The target is an isochorismatase-like domain-containing protein from Thermodesulfobacteriota: MQLNCPELLNPRRCSLLVIDPQERLMKAIHKADRVIRNSAVMIHCAKAMEMPIIATTQYVKGLGPFVPELAELLADVICVDKVEFNALANNNVGSILKTLPACVDTLIILGVEAHVCIYQTAVCAIKTGYRPWIVADAVSSRKKRNTELALSRLEAIGASVGPAEMAIYELLGKAGTPTFKALLPHLK

The starting design is a 92-residue minibinder: MLSAREFWRELNRLLREYKREAKKLLDEGKYEEANEKAIEYARKIAKLLKEHGVDVELDPEVSEQPTESGKPIRVIMVYIEDGWLTLSRLRR

A model of the two together, with the target as the first chain:
């Protein structure tokens, strides 16, 4: 429906949520290398655009630190450890979200698991007035089918779903800018 | 009280400073100094958060670690790995 067509992503209205890319979780994740690679690209993009980034870990004492591939990128990102699957149900995440600029109304979401933390967080985002934008090739689960079912359900309830490159090009808006040039090495 | 934009700029500035100093110390093998730096910046970030209306309580775990002498020592552990910060818990 044209009247309900969502707006293209505006970097000034977005925050990136990086959910639980921890070593002990990622070992069992279907296509973990793809998730890691595309997560890194999205984090580089968010940093180049000075977009707020919030990361979470799930019970870090038991599930360990971020995967080595993302550890340096996330070392200067605020991180909240949680036991809630729905990240927005965590009081610390909720309090930090309230510090975002008032114009931020879109949460770009990536991480694991697609049918657990990603799904529940996106449902809550909708209910609390955010537009979730799910980076489809930067989310996954232990089983491919669970990822597919989660993404299908999220799309059906009004979340935006697309690959990292789609989000990045929406955020960029046009070629040839300093930001575009800074991101080219990560886009190939 | 800072605006939202100023708050995030200052938060990111502190996190970047921490990342640089921690990485330097870790690259030099100065792990205890890196832990001290992490506690220092966790305290600075908690203060910034509190000033902006987010009440953060640092709740380091006390852990007993073995030593070469066989007598354990008590260490305060702020969860810090590979040069990034984890807020252990915020209070309501």
């Amino acid at each position: 429906m044209q009247l309900n067509c969502p707006e293209l992503l505006n970097p000034r209205r977005c925050s990136l949520l990086v959910i639980d890319p921890q070593e002990r979780l990622m070992k069992a994740i279907h296509k973990a290398d793809r998730v890691i690679r595309n997560s890194a690209v999205m984090i580089h993009c968010a940093k180049a655009m000075e977009m707020p980034i919030i990361a979470t870990t799930q019970y870090v004492k038991g599930l360990g630190p971020f995967v080595p591939e993302l550890a340096e990128l996330l070392a200067d990102v605020i991180c909240v450890d949680k036991v809630e699957f729905n990240a927005l149900a965590n009081n610390n995440v909720g309090s930090i979200l309230k510090t975002l600029p008032a114009c931020v109304d879109t949460l770009i979401i990536l991480g694991v698991e697609a049918h657990v933390c990603i799904y529940q967080t996106a449902v809550c985002a909708i209910k609390t007035g955010y537009r979730p934008w799910i980076v489809a090739d930067a989310v996954s689960s232990r089983k491919k089918r669970n990822t597919e079912l989660a993404l299908s359900r999220l799309e059906a309830i009004g979340a935006s779903v697309g690959p990292a490159e789609m989000a990045i090009y929406e955020l960029l808006g046009k070629a040839g800018t300093p930001t575009f040039k800074a991101l080219l090495p990560h886009l190939k | 009280m800072l605006s939202a934009r100023e708050f995030w700029r200052e938060l990111n500035r502190l996190l970047r400073e921490y990342k640089r100093e921690a990485k330097k110390l870790l690259d030099e093998g100065k792990y205890e100094e890196a832990n001290e730096k992490a506690i220092e910046y966790a305290r600075k970030i908690a203060k910034l958060l509190k000033e902006h209306g987010v009440d953060v309580e640092l709740d380091p775990e006390v852990s007993e670690q073995p030593t070469e002498s066989g007598k354990p020592i008590r260490v305060i552990m702020v969860y810090i790995e590979d040069g990034w910060l984890t807020l252990s818990r915020l209070r309501r």

The binder's first helix lies across a nonpolar patch formed by target P52, I54, I78, I96 and L100, with target D76, T99 and P101 around it. All structures and outcomes here are computed, and none has been tested by experiment. Each step makes substitutions in the running best binder, initially the starting design.

## Step 1: positions 4 and 84

Binder A4 rests on target P101, and binder W84 grazes target C79. With A to V at position 4 and W to Y at position 84, does the binder hold on more tightly?

Seemingly not; its predicted grip loosens greatly. No reliable bound arrangement emerges, so neither substitution can be singled out.

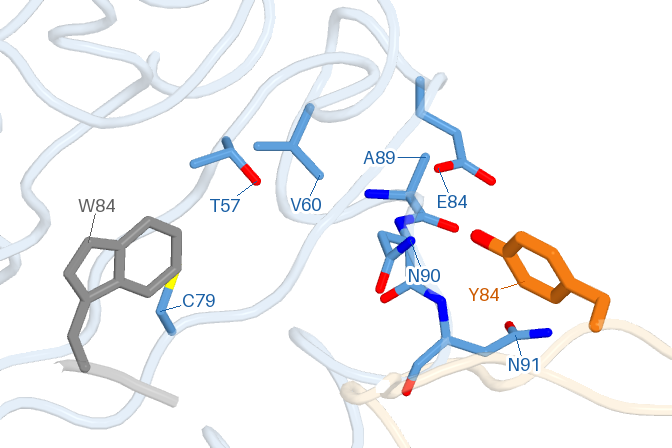
W to Y at position 84, overlaid on the earlier pose, with the old side chain gray, the new orange, and target residues including C79 blue. Here and below, any dashes link polar atoms that lie close in one sampled model; a bond that most other predictions lack is treated as absent in the text.

## Step 2: positions 47 and 90

Binder K47 and L90 make no lasting contact with the target. If we introduce K to E at position 47 and L to Q at position 90, should we expect improvement?

No, expect no meaningful change. The new side chains also stay unengaged, which probably explains why even a charge reversal is tolerated.

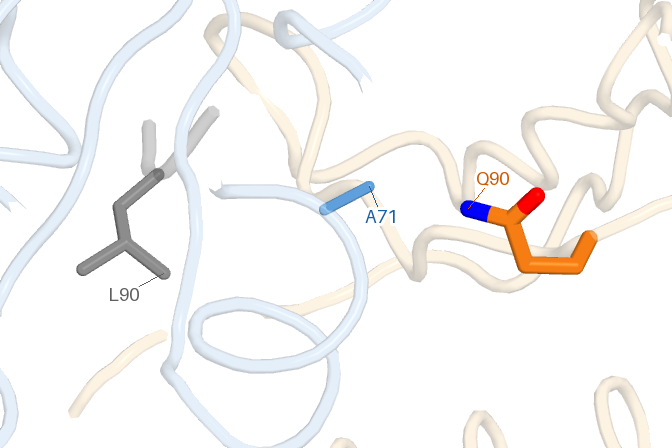
L to Q at position 90 near target A71, with the old binder overlaid on the new pose.

## Step 3: positions 5 and 49

Binder R5 sits near the likewise positive target R12, while binder L49 brushes target I78. Is a variant with R to I at position 5 and L to I at position 49 worth pursuing?

No, it is predicted to bind worse. Binder I5 leans on target P101, and position 49 keeps its faint contact. Removing a repulsion sounds helpful, and the contacts do not explain the decline.

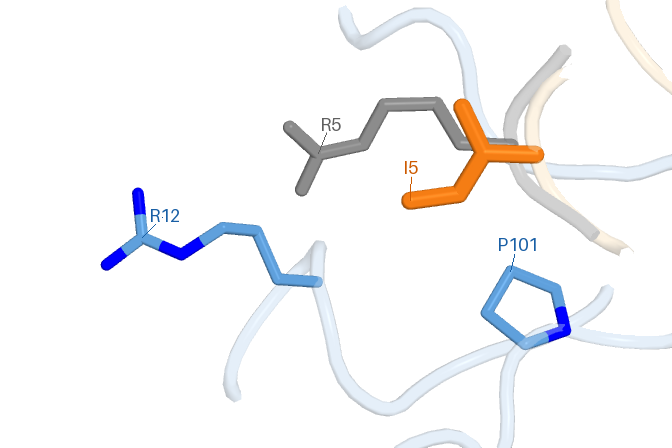
R to I at position 5, with target R12 and P101.

## Step 4: positions 7 and 15

In the first helix, F7 touches target T99, and L15 lies against target D76, V77 and I78. Would F to V at position 7 and L to W at position 15 improve our hit?

No, the prediction is a large setback, with no dependable placement on the target. Tryptophan may be too bulky for the leucine's space, valine may cover too little surface, or both.

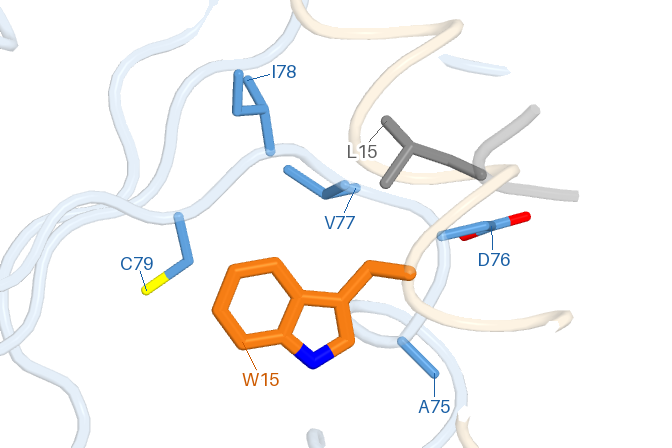
L to W at position 15, overlaid on the earlier pose beside target D76, V77 and I78.

## Step 5: positions 8 and 92

Binder W8 nestles among target P52, I54, I78, I96 and L100 and hydrogen-bonds to target T99. Binder R92 has no regular partner. Could you say whether W to Y at position 8 with R to N at position 92 is favourable?

It is predicted to be strongly unfavourable, and no convincing complex forms. The likelier cause is position 8, where tyrosine's single ring may fail to reproduce tryptophan's fit and hydrogen bonding.

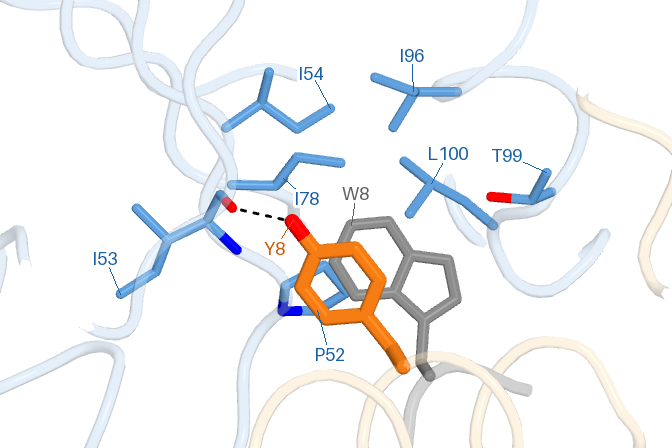
W to Y at position 8, among target P52, I54, I78, I96, T99 and L100.

## Step 6: positions 15 and 86

Binder L15 covers target D76 through I78, and binder T86 skims target C79. Do L to K at position 15 and T to H at position 86 tighten the hold?

Seemingly not; the modelled hold is far weaker and the placement uncertain. Both variants replacing L15 fare badly, suggesting that this spot suits a medium-sized nonpolar side chain, though each includes another substitution.

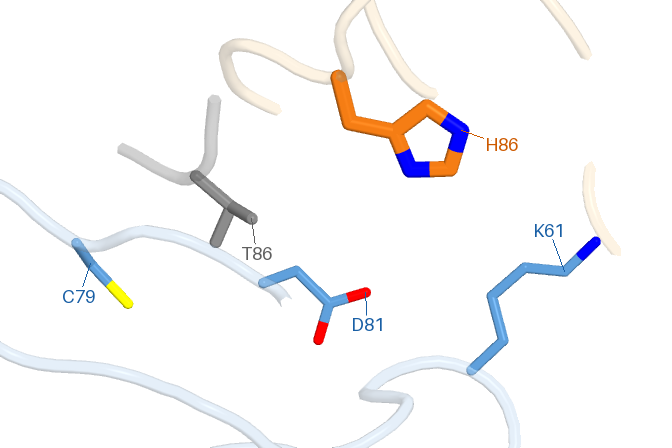
T to H at position 86, overlaid on the earlier pose near target K61, C79 and D81.

## Step 7: positions 86 and 92

Binder T86 only just reaches target C79, and binder R92 is free. Should we expect a gain from T to Y at position 86 and R to E at position 92?

No, expect much the same binding. Binder Y86 meets target T57, C79 and D81, and in a shifted pose binder E68 engages target E23 and K27. Added contacts evidently need not bring a gain.

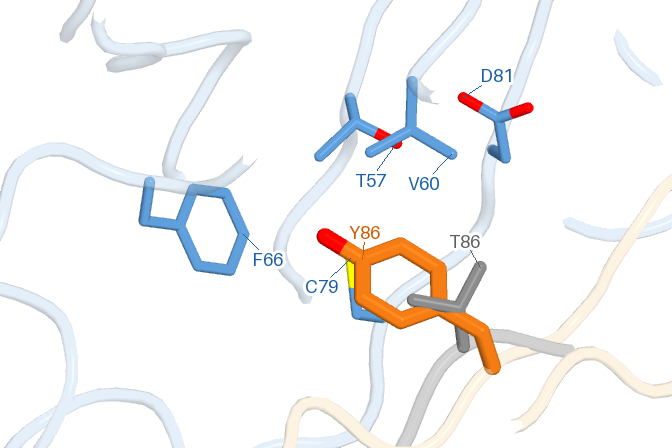
T to Y at position 86, with target T57, C79 and D81.

## Step 8: positions 55 and 75

Binder loop residues D55 and V75 have no consistent target partners. Is D to N at position 55 with V to P at position 75 worth pursuing?

Yes, this variant is predicted to bind better and becomes the running best. Neither new residue engages the target, but the pose moves: binder K19 forms a salt bridge with target E72, and binder V54 and M77 reach target I96 and F66, respectively. Proline restricts the backbone and may help shape its loop, although the lost charge could also matter.

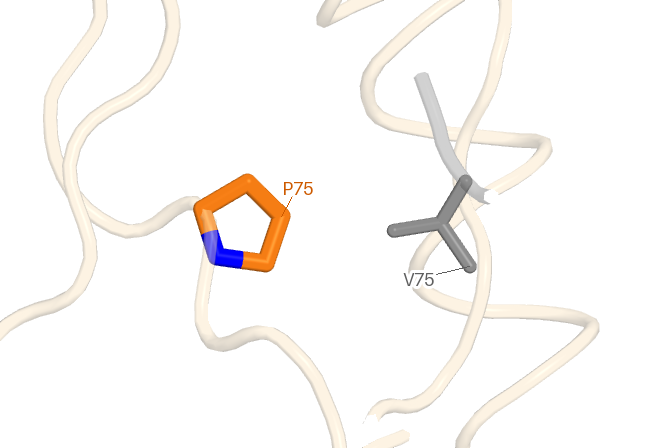
V to P at position 75, with the old binder overlaid on the new pose.

## Step 9: positions 18 and 72

Binder Y18, in the first helix, and P72, in a loop, lack stable target contacts. Would Y to H at position 18 and P to A at position 72 improve on the running best?

Yes, an improvement is predicted, and both are carried forward. Binder H18 brushes target A75, which binder P75 and M77 now also contact. M77 trades target C79 for L74, while binder Y79 leaves target D81. The benefit may come indirectly from this repacking.

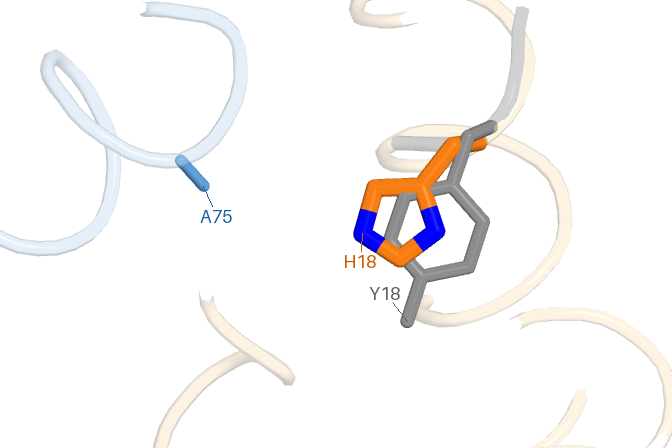
Y to H at position 18, beside target A75.

## Step 10: positions 64 and 84

In the running best, strand residues E64 and W84 do not engage the target. Is E to D at position 64 with W to K at position 84 favourable for binding?

The prediction is neutral, so the pair is not kept. Both replacements remain outside the interface, which plausibly accounts for the indifference.

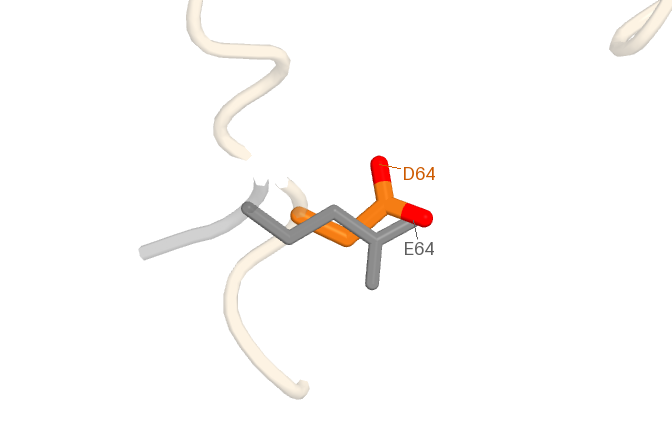
E to D at binder position 64.

## Step 11: positions 54 and 83

Binder V54 sits against target S95 and I96, and binder G83 grazes target N92. Do V to I at position 54 and G to M at position 83 strengthen the grip?

Seemingly not; the computed grip is far looser. Binder I54 touches target S95 and T99, binder M83 finds no partner, and the pose shifts, separating binder R74, P75 and M77 from target E23, A71 and F66, respectively. Extra bulk or the loss of a flexible loop glycine could be responsible.

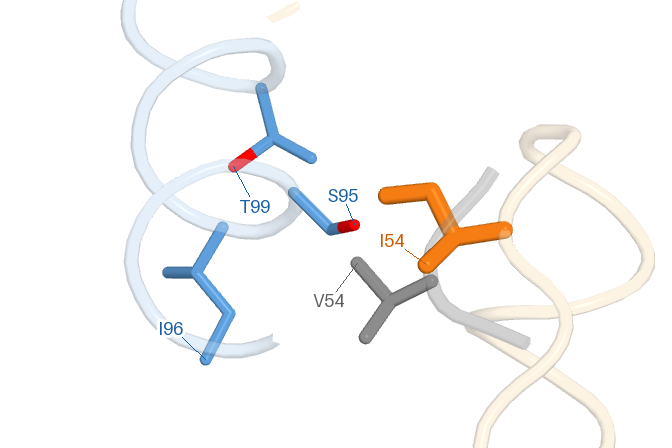
V to I at position 54, with target S95, I96 and T99.

## Step 12: positions 12 and 81

Binder N12 lightly touches target D76, while binder E81 presses against the similarly negative target D81. If we introduce N to M at position 12 and E to Q at position 81, should binding improve?

No, expect little difference. Binder Q81 hydrogen-bonds to target D81, and binder M12 skims target E50 and M51. The charge clash may cost little to begin with.

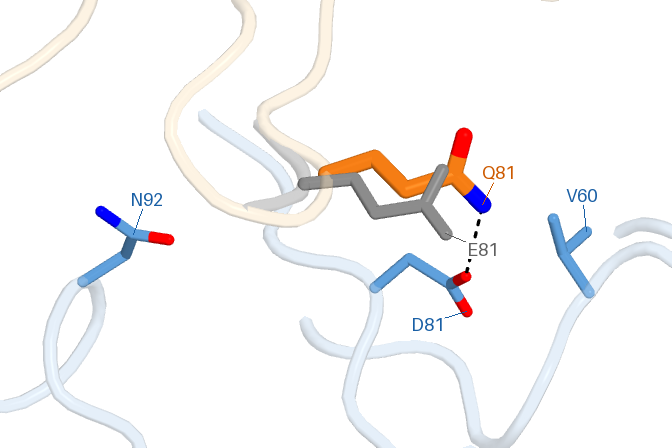
E to Q at position 81, with target V60, D81 and N92.

## Step 13: positions 68 and 75

Binder E68 forms a salt bridge with target K27, and binder P75 rests on target A71 and A75. Is E to S at position 68 with P to Y at position 75 worth taking further?

No, predicted binding is worse. Binder S68 hydrogen-bonds to target E23, binder Y75 moves to target V60 and P65, and binder M77 loses target F66 and L74 as the pose shifts. The large ring may displace the loop, and the missing salt bridge may contribute.

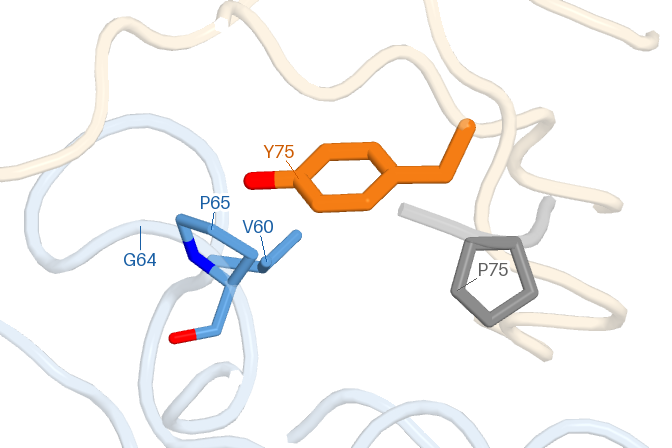
P to Y at position 75 near target V60, G64 and P65, with the old binder overlaid on the new pose.

## Step 14: positions 7 and 74

Binder F7 covers target T99. Binder R74 pairs with target E23, hydrogen-bonds to the backbone of target F66 and leans on target P68. Would F to S at position 7 and R to F at position 74 improve our hit?

No, a setback is predicted. Neither replacement keeps hold of the target, and binder W8 loses target I78. Serine is probably too short, and phenylalanine cannot supply arginine's polar interactions.

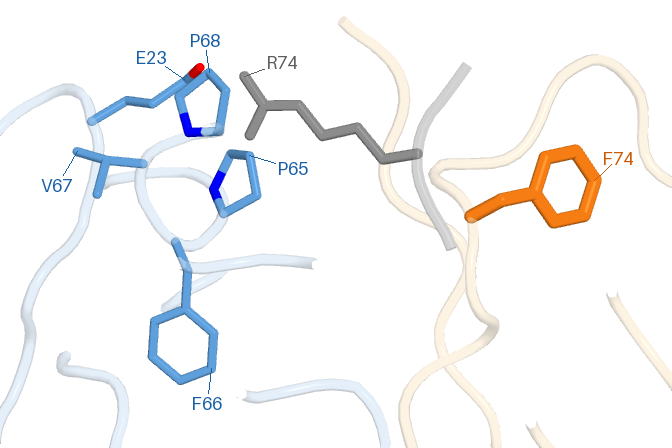
R to F at position 74, with target E23, F66 and P68.

## Step 15: positions 59 and 84

Neither D59, in a binder loop, nor W84, in its third strand, maintains contact with the target. Would you call D to N at position 59 with W to K at position 84 favourable?

Yes, the prediction is favourable, and both join the running best. They remain unengaged, but binder E68, S69 and M77 gain target R24, P68 and A71, respectively, while binder K19 loses its salt bridge to target D76. K84 also appears in neutral step 10, hinting that N59 or the combination matters, probably indirectly.

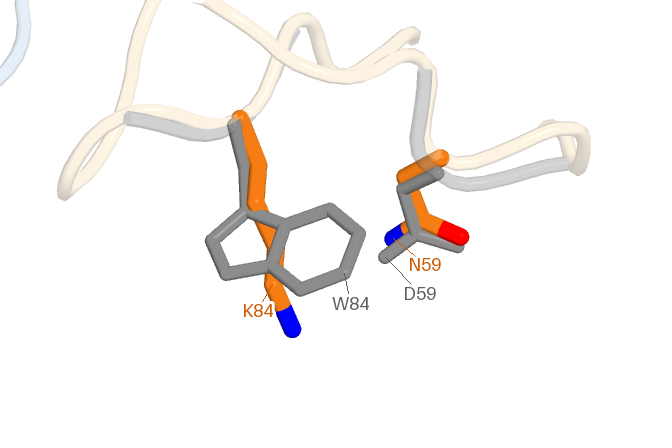
D to N at position 59 and W to K at position 84.

## Step 16: positions 80 and 82

Binder I80 touches target I78 and N92 and shares backbone hydrogen bonds with target C79 and D81. Binder D82 brushes target N92. With I to V at position 80 and D to S at position 82, is the hold tighter?

Seemingly not; the predicted hold slackens. Binder V80 retains those contacts and adds target V80, while binder S82 grazes target D81. Farther away, binder M77 and L90 lose target A71 and P65, respectively, which may explain the decline.

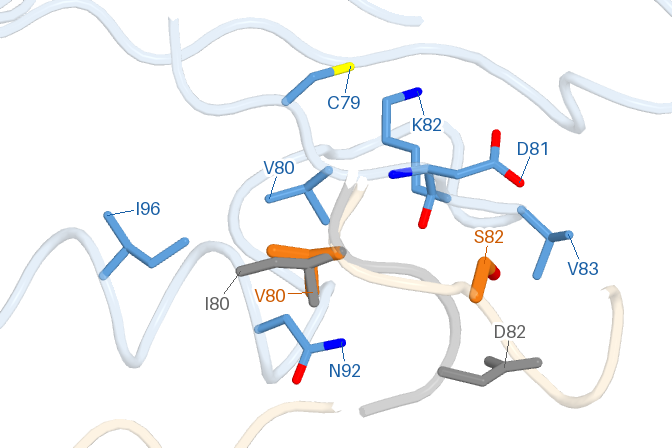
I to V at position 80 and D to S at position 82, near target C79, D81 and N92.

## Step 17: positions 19 and 79

Binder K19 touches target A75 and D76 and hydrogen-bonds to the backbone of target E72. Binder Y79 covers target T57, V60 and C79. Should we expect more from K to R at position 19 and Y to M at position 79?

No, expect similar binding. Binder R19 keeps those interactions and adds a salt bridge to target E72, while binder M79 meets target T57, C79, V80 and D81. Both appear to be adequate stand-ins.

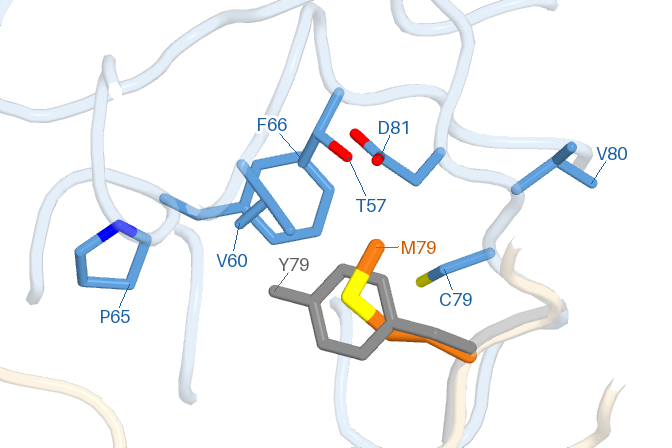
Y to M at position 79, with target T57, V60, C79, V80 and D81.

## Step 18: positions 4 and 65

Binder A4 rests on target P101, while binder Q65 touches target P65 and hydrogen-bonds to the backbone of target V60. Is A to S at position 4 with Q to M at position 65 worth pursuing?

Not for binding, which is predicted to be about unchanged. Binder S4 adds a hydrogen bond to the backbone of target T99, and binder M65 lies on target V60 and P65. Binder M77 loses target A71, L74 and A75, so gains and losses may cancel.

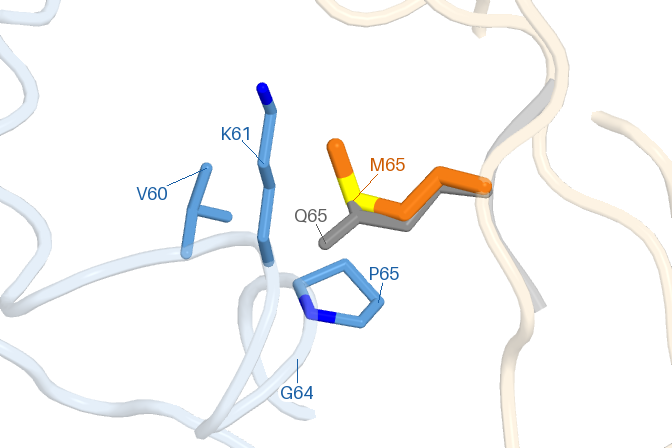
Q to M at position 65, with target V60 and P65.

## What the predictions favour

The best design overall comes from step 15: MLSAREFWRELNRLLREHKREAKKLLDEGKYEEANEKAIEYARKIAKLLKEHGVNVELNPEVSEQPTESGKAIRPIMVYIEDGKLTLSRLRR

It carries H18, N55, N59, A72, P75 and K84 from steps 8, 9 and 15, and is predicted to bind far better than the start. Of these, only P75 sits firmly against the target, so much of the gain is probably indirect.

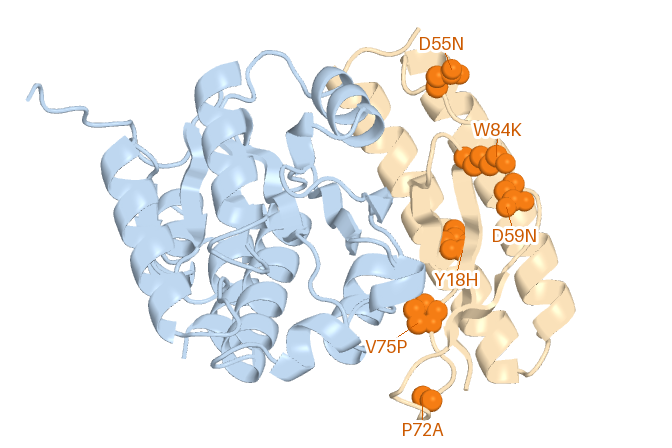
The final complex, with the target pale blue, the binder pale orange and side chains that differ from the start as orange spheres.

Because the substitutions come in pairs, preferences at single positions are inferences. In the binder's first helix, the predictions favour tryptophan at position 8 in the target's nonpolar patch, leucine at 15, phenylalanine at 7 and a small residue at 4. The second strand pairs its backbone with target C79 and D81, with isoleucine at 80, tyrosine or methionine at 79, and methionine at 77 against target F66, A71, L74 and A75. In the binder's loops, the predictions favour valine at 54, glutamate at 68 facing target R24 and K27, arginine at 74, proline at 75 and glycine at 83.

They argue against shrinking binder W8, adding bulk or charge at 15, enlarging 54 and 83 together, and gaining a local contact at the expense of the surrounding packing.